Substitutions in an antibody Fv against a Streptomyces DUF448 protein

The target is a DUF448 domain-containing protein from an unclassified Streptomyces, possibly just one domain of it.

Target sequence: MTISRYCRTCRGMQEFEKLDAAEKAWARAEGGRTYVHDLWRCTAAGCLTYFRIGHINDSGLLPEKFKKEPAADAE

Starting Fv, numbered sequentially along each chain rather than by an antibody scheme: VH: EVQLQESGPGLVKPSETLSLTCTVSGFSLTSYDVSWVRQPPGKGLEWLGVMFDDGAPYYNSVFKSRLTISKDNSKNQVSLKLSSVTAADTAVYYCARLLDYLDTESYWGQGTLVTVSS VL: DIVLTQSPDSLAVSLGERATINCRASESLSDIGLNFLHWFQQKPGQPPKLLIYRASNRASGIPDRFSGSGSRTDFTLTISSLQAEDVAVYYCHQNLSPPLTFGGGTKVEIK

Modelled complex:
């Protein structure tokens, strides 16, 4: 389930999705956030941008371990 | 089929702890949040708090000092405890999958009446 | 906290006539082209049932006489031709920001 929004890192419209459990755990433990269930991230390959819904200027970058890979491994 | 079912004592004495269990089926507690909502007789709906899919609770600040929400993913159960109850806590208590931002469906239990009385 | 104020508190409407219910939010519920305002119907002795999600979208199985409109802080639920089974209390609900909140409810009755 995604939403379409301008991504400043990608410089274009991109699909964003809610952070998954591992990403939320990072945001709470290391990302300095107490409430993490309103965070959404860019789904473009290689992009790590996330933002807080309702607060478009409250954004940041996920750690490199959460980088999305292209779906190139289909057999 | 998604189902939620509340259970617990229907009568609680003042100053004691109200304790309820929500048993879910048809979905995983690691994939969906579950909220507790109450409704005093003849009155409106009050959101108490939520158990998020990642195991973190979040409470309405009105109740935060008295409220504990927990879950056991393997038992498909979400628990509610409300301490130091008074007559004002008499209500029907619901557990529910409320809407997340892009959801198109919401699922509620049938509710259970809890009466706070001596 | 985002306060939702419904009006009227109660409404009596003749069968087949239009019912209109308003919900006003203390802060905008609009972001990213979406409205984070929803409508629930609650019949006596039953849990609430989702009618309208994100201001204007009918939930699965909801008759087309139910419609929603509005944006930002002002939202409306309309029942275009009231049926006997529509006697219920209607609640608006916001899920933009915790605490999640509900309006005070609007009781709809047949005149």
């Amino acid at each position: 389930m995604t939403i379409s929004r301008y991504c400043r890192t990608c410089r274009g419209m991109q699909e964003f999705e809610k952070l998954d459990a591992a990403e939320k755990a990072w945001a709470r433990a290391e990302g300095g956030r107490t409430y993490v269930h309103d965070l959404w991230r860019c789904t473009a390959a290689g992009c790590l941008t996330y933002f807080r819904i309702g607060h478009i200027n409250d954004s940041g970058l996920l750690p490199e371990k959460f980088k999305k890979e292209p779906a190139a491994d289909a057999e | 089929e998604v189902q939620l079912q509340e259970s617990g004592p229907g009568l609680v004495k003042p100053s004691e702890t109200l304790s309820l269990t929500c048993t879910v089926s048809g979905f995983s507690l690691t994939s969906y949040d579950v909220s507790w909502v109450r409704q005093p007789p003849g009155k409106g709906l009050e959101w108490l708090g939520v158990m998020f899919d990642d195991g973190a609770p979040y409470y309405n600040s009105v109740f935060k000092s008295r409220l504990t929400i927990s879950k056991d993913n393997s038992k498909n159960q979400v628990s509610l405890k409300l301490s130091s109850v008074t007559a004002a806590d008499t209500a029907v208590y619901y557990c529910a999958r409320l809407l997340d931002y892009l959801d198109t469906e919401s699922y509620w239990g049938q509710g259970t009446l809890v009466t706070v009385s001596s | 906290d985002i306060v939702l104020t419904q009006s009227p508190d109660s409404l009596a409407v003749s069968l087949g006539e239009r019912a209109t219910i308003n919900c006003r939010a203390s802060e905008s519920l609009s972001d990213i082209g979406l409205n984070f305002l929803h409508w629930f119907q609650q019949k006596p002795g039953q849990p609430p049932k989702l009618l309208i999600y994100r201001a204007s979208n009918r939930a699965s199985g909801i008759p087309d006489r139910f419609s929603g409109s509005g944006s930002r802080t002002d939202f409306t639920l309309t029942i275009s031709s009231l049926q006997a089974e529509d006697v219920a209390v209607y609640y608006c609900h916001q899920n933009l920001s915790p605490p999640l909140t509900f309006g005070g409810g609007t009781k709809v009755e047949i005149k």

Every structure and outcome here is a computed view of the interface, and none is a laboratory measurement.

The first step is VL Ile32Gln, in CDR-L1, and the predicted outcome is a decline in binding. A branched hydrocarbon gives way to a polar amide, but neither the starting design nor this variant settles reliably on the target, so there are no contacts to explain the difference. The starting design remains the baseline, the best design so far, on which each step is made.

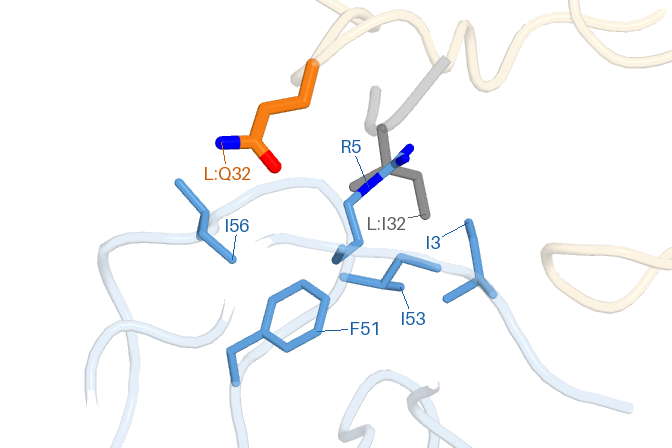
VL Ile32Gln is shown with target Ile3, Arg5, Phe51, Ile53 and Ile56, with the old side chain in gray, the new one in orange and the target's residues in blue. Here and below, any dashes link polar atoms that lie close in one sampled model; only those that persist from model to model count as bonds in the text.

With VH Asp100Glu, in CDR-H3, predicted binding worsens. Glutamate keeps the negative charge and holds it one methylene farther out. The placement is still uncertain, so we cannot tell whether the extra reach is to blame, and the aspartate stays.

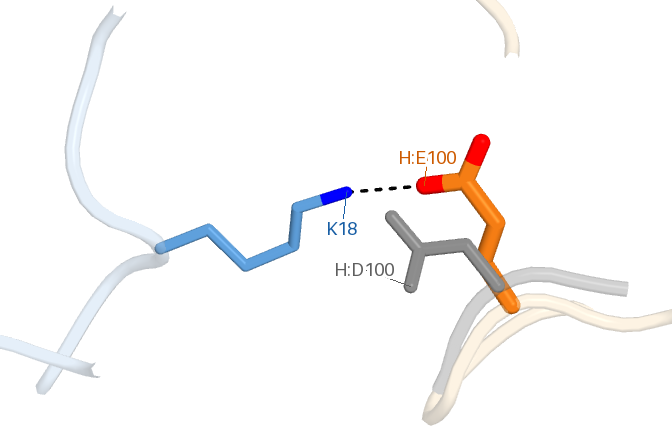
VH Asp100Glu is shown with target Lys18.

If VH Asp33Leu/Tyr58Lys is introduced, binding is expected to suffer. The pair removes an acid from CDR-H1 and trades an aromatic ring in CDR-H2 for a flexible base, making the binding site more positive. There is no trustworthy pose and no way to separate the two effects. Both are dropped.

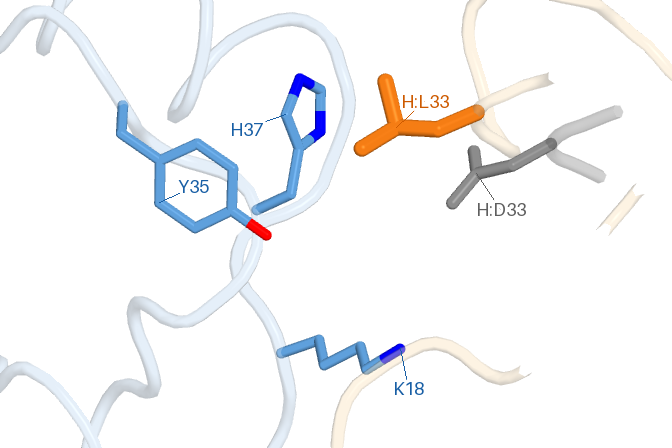
VH Asp33Leu is shown with target Lys18, Tyr35 and His37.

When the Fv takes on VL Asp31Leu, its modelled engagement with the target is impaired. This CDR-L1 position loses its charge and its side-chain hydrogen bonding, and the added hydrophobic surface brings no defined binding mode. The baseline is unchanged.

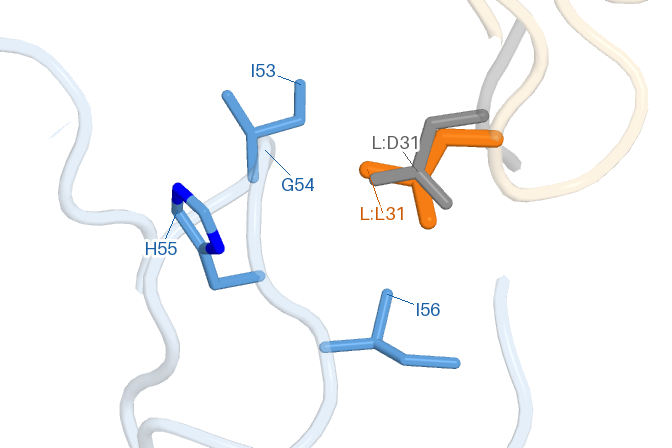
VL Asp31Leu is shown with target Ile53, Gly54, His55 and Ile56.

In predicted binding, VH Asp54Pro/VL Phe36Pro falls below the baseline. Proline restricts the backbone and lacks an amide hydrogen, so it could distort either CDR-H2 or CDR-L1, and the pair also gives up an acid and a ring. With the complex unresolved, these are only possibilities. Neither substitution is kept.

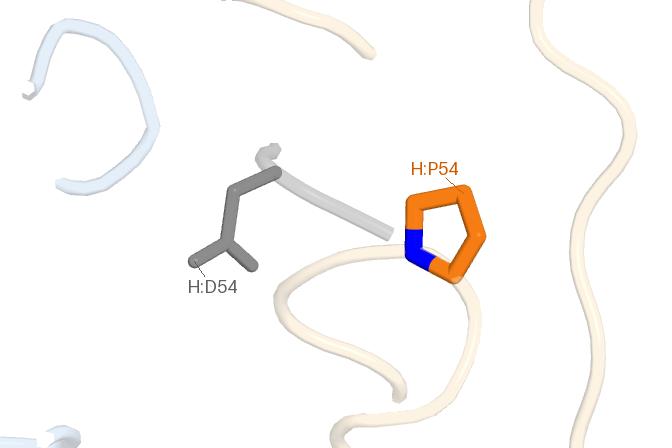
VH Asp54Pro is shown with the old binder laid onto the new pose, and no target residue is near enough to draw.

According to the prediction, VL Leu34Thr makes the Fv worse at holding the target. Threonine puts a smaller, more polar side chain into CDR-L1. Again there is no dependable interface to inspect, and the leucine is retained.

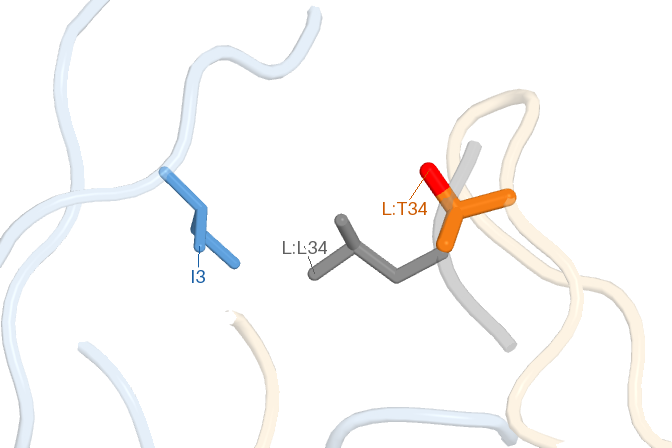
VL Leu34Thr is shown with target Ile3.

The next substitution is VH Asp54Asn, and the computed result is weaker binding. Asparagine has nearly the shape of aspartate without the charge, which hints that the acid is useful in CDR-H2. The docking is too uncertain to identify a partner for it, and the baseline stands.

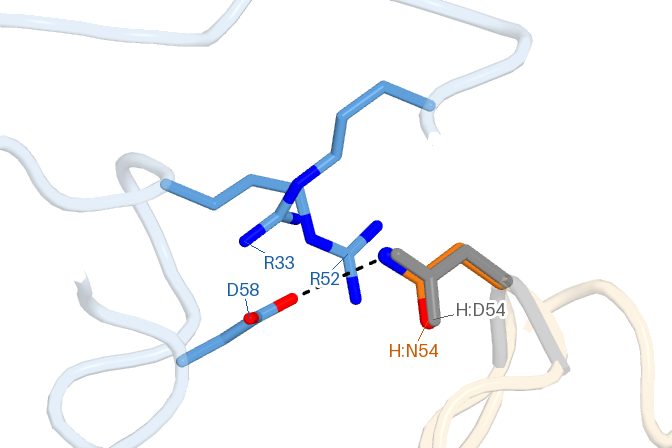
VH Asp54Asn is shown with target Arg33, Arg52 and Asp58, with the old binder laid onto the new pose.

With VH Phe52Ser/VL Pro98Asp, predicted binding declines. CDR-H2 loses a large ring while CDR-L3 exchanges a rigid residue for a charged one. Either could be costly, no clear pose emerges to decide between them, and both are discarded.

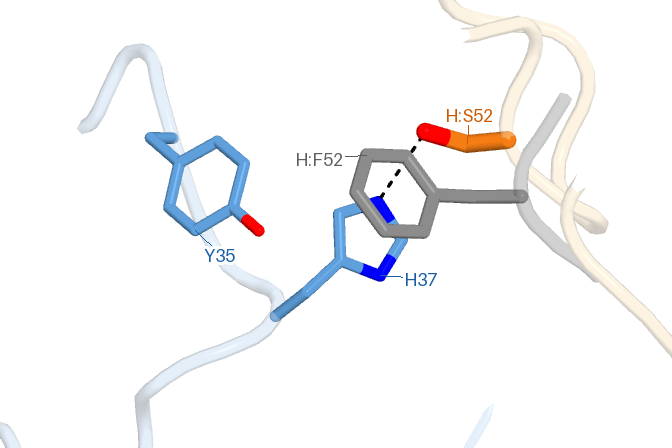
VH Phe52Ser is shown with target Tyr35 and His37.

If VL Pro98Leu is introduced, the prediction is for poorer binding. Leucine keeps the position nonpolar, so, taken with the previous step, the result may reflect a need for proline's compact ring or its hold on the backbone. No reliable contacts back that inference. The proline stays.

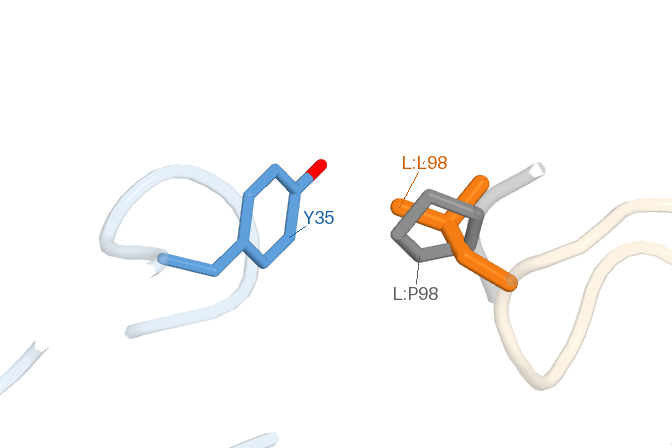
VL Pro98Leu is shown with target Tyr35.

When the Fv carries VH Asp100Gln, its engagement is expected to weaken. The glutamine and the earlier glutamate differ in charge but are both longer than aspartate, so a short side chain may suit this part of CDR-H3. The Fv still has no settled position on the target, and the starting design remains the baseline.

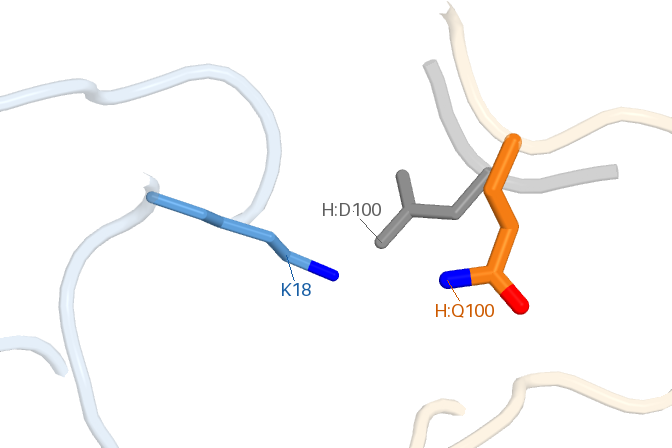
VH Asp100Gln is shown with target Lys18.

In predicted binding, VH Ala56Gln is an improvement over the baseline. There is now a credible pose, in which this CDR-H2 glutamine hydrogen-bonds to target Arg28, on a helix, and target His37, in a loop, and also lies against the arginine. Alanine's methyl group has neither the reach nor the polar atoms for this. The amide plausibly helps fix the orientation of the Fv by linking the two parts of the target. Gln56 is carried forward.

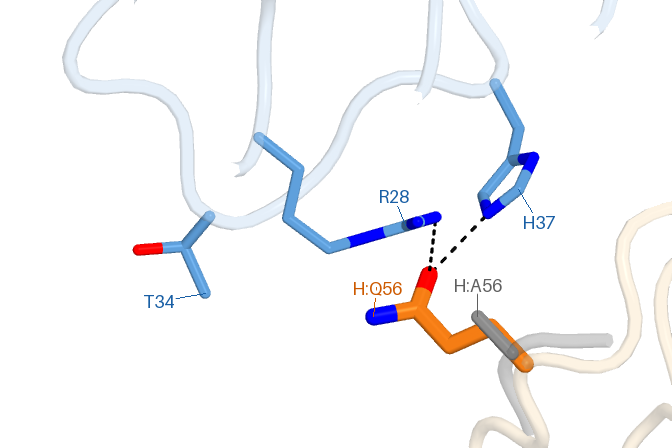
VH Ala56Gln is shown with target Arg28, Thr34 and His37.

According to the prediction, VH Phe52His makes the Fv better at holding the target. The phenylalanine rests against target Tyr35 and His37, and histidine keeps both contacts while adding a hydrogen bond to Tyr35. A ring with polar nitrogens seems well matched to these polar aromatic neighbors, whereas the serine tried earlier, in a pair, had no ring to offer. The gain comes even though VH Gln56 loses its hydrogen bonds to target Arg28 and His37, so those bonds are evidently not essential to the pose. His52 joins the baseline.

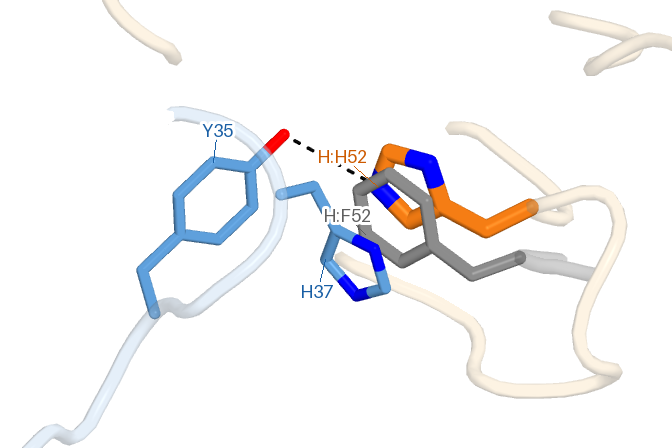
VH Phe52His is shown with target Tyr35 and His37.

The following step is VL Ile32Val, and the predicted outcome is stronger binding. Isoleucine contacts target Ile3 and Ile53. Valine keeps Ile3, gives up Ile53, and meets Arg5 and Phe51, all of its partners now lying on target strands. Being one carbon smaller may let it seat more snugly on this largely nonpolar patch, which includes the aliphatic stem an arginine can provide. That would also fit the earlier decline with the longer, polar glutamine. Val32 is kept.

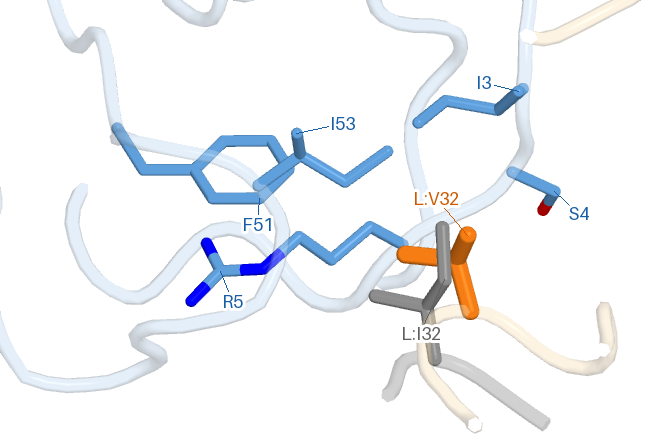
VL Ile32Val is shown with target Ile3, Ser4, Arg5, Phe51 and Ile53.

With VL Ser97Asp, predicted binding holds at about the same level. The CDR-L3 serine only grazes target Arg52. Aspartate forms a salt bridge with that arginine but also comes close to target Asp38, and the attraction and repulsion may roughly cancel. A new ion pair has to be judged together with the other charges around it. The baseline keeps its serine.

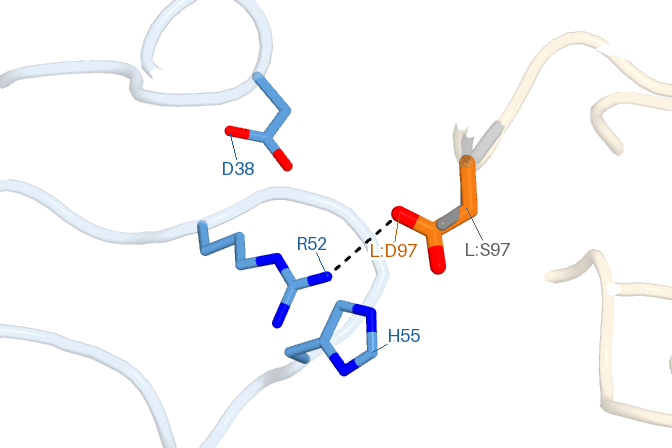
VL Ser97Asp is shown with target Asp38, Arg52 and His55.

If VL Leu34Val/Phe36Leu is introduced, binding is expected to be severely impaired. In the baseline, VL Leu34 just brushes target Ile3 and VL Phe36 sits against target Ile53. With both CDR-L1 side chains made smaller, the well-defined pose disappears, although both remain hydrophobic. The phenylalanine has the firmer contact to lose, but threonine alone at VL position 34 was also unfavorable, so the leucine may matter too, perhaps in shaping the loop. Both substitutions are set aside.

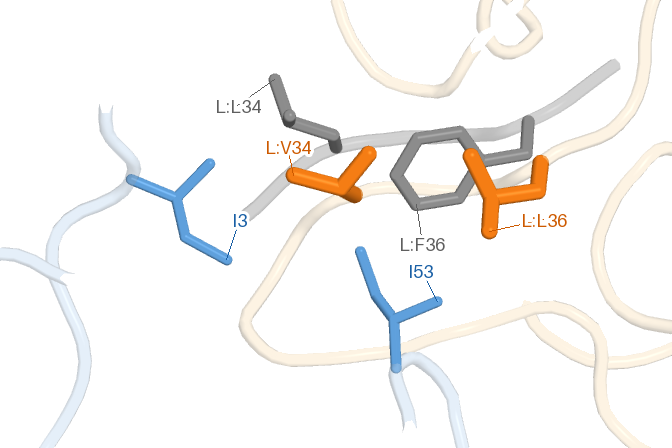
VL Leu34Val/Phe36Leu is shown with target Ile3 and Ile53.

When the Fv takes on VH Tyr58Val/Tyr101Gly, its modelled engagement is greatly weakened. VH Tyr58, in CDR-H2, lies against target Tyr35, and VH Tyr101, in CDR-H3, spans target Asp38, Trp40 and Ile53. Without them the Fv has no stable placement. Valine cannot supply the same broad surface, and glycine removes the side chain altogether and may loosen the loop. The loss cannot be apportioned between the two, and both tyrosines stay.

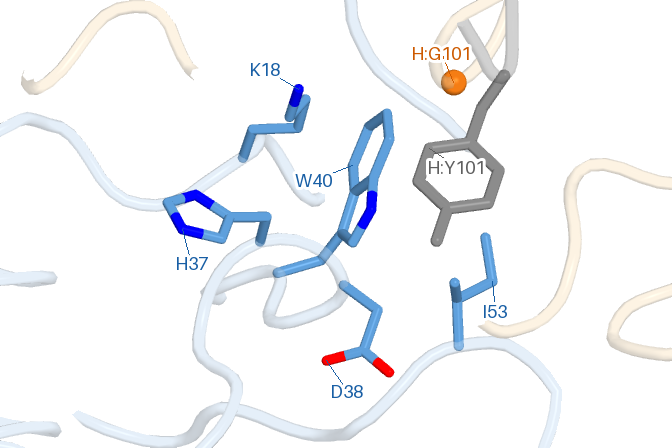
VH Tyr101Gly is shown with target Lys18, His37, Asp38, Trp40 and Ile53.

In predicted binding, VL Asp31Thr/Leu100Pro is a gain over the baseline. VL Asp31 touches target Gly54 and hydrogen-bonds to its backbone. Threonine gives this up and instead leans on target Ile53, a suitable partner for its methyl group. Since leucine here was unfavorable in the starting design, hydrophobicity alone is unlikely to be the explanation, and compactness may count. Neither leucine nor proline at VL position 100, in CDR-L3, makes lasting contact with the target, so any effect there is probably indirect.

The interface also adjusts elsewhere. VL Val32 picks up target Ile53, VH Asp54 gains packing and a salt bridge with target Lys24, and VH His52 no longer lies against target Tyr35, though their hydrogen bond remains. Neither substitution can be credited alone, and both are carried forward.

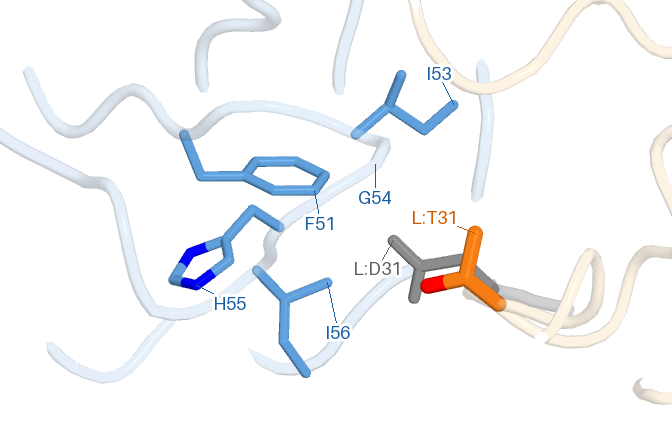
VL Asp31Thr is shown with target Phe51, Ile53, Gly54, His55 and Ile56.

The best design of the run therefore carries VH Phe52His/Ala56Gln and VL Asp31Thr/Ile32Val/Leu100Pro. Its predicted binding is far better than that of the starting Fv, and its interface is modelled with confidence.

Final Fv: VH: EVQLQESGPGLVKPSETLSLTCTVSGFSLTSYDVSWVRQPPGKGLEWLGVMHDDGQPYYNSVFKSRLTISKDNSKNQVSLKLSSVTAADTAVYYCARLLDYLDTESYWGQGTLVTVSS VL: DIVLTQSPDSLAVSLGERATINCRASESLSTVGLNFLHWFQQKPGQPPKLLIYRASNRASGIPDRFSGSGSRTDFTLTISSLQAEDVAVYYCHQNLSPPPTFGGGTKVEIK

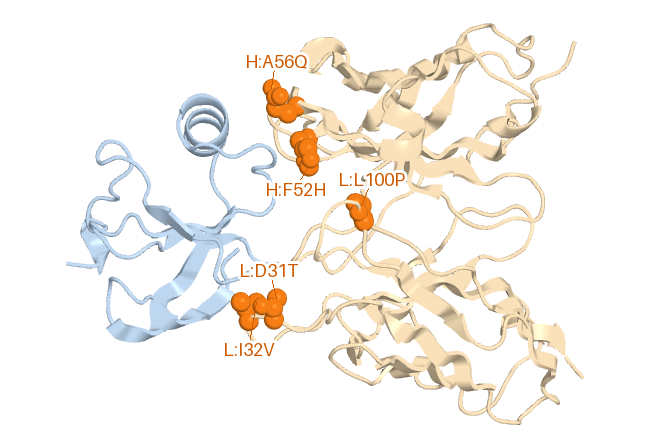
The whole final complex is shown with the target in pale blue, the binder in pale orange and the side chains that differ from the start as orange spheres.

The predictions favor a binder that covers the target's hydrophobic surface with closely fitted side chains. Target Ile53 is central, contacted by VL Thr31, Val32, Phe36 and Leu96 and by VH Tyr101. Compact, branched residues are favored at VL positions 31 and 32, with the valine also reaching target Ile3, Arg5 and Phe51. Larger residues complete the cover: VH Tyr101 extends to target Asp38 and Trp40, and VH Leu102, never varied here, lies across target Met1, Thr2, Ile3 and Trp40.

Around target Tyr35 and His37, the predictions favor rings and neutral polar groups. VH His52 hydrogen-bonds to Tyr35 and rests on His37, VH Tyr58 and VL Pro98 lie against Tyr35, and VH Gln56 reaches target His37 and Arg28, ultimately by packing. The target's basic residues are met by short acids, with VH Asp53 pairing with Lys24, VH Asp54 with Lys24 and Arg28, and VH Asp100 with Lys18.

The computed results argue against neutralizing VH Asp54, lengthening VH Asp100, or putting a long polar residue at VL position 32, though those steps preceded any reliable pose. An acid at VL position 97, near both target Arg52 and Asp38, brings no predicted benefit. Above all, the predictions disfavor trimming the large side chains at the interface, since both paired substitutions that did so, at VL Leu34 and Phe36 and at VH Tyr58 and Tyr101, cost the Fv its defined place on the target.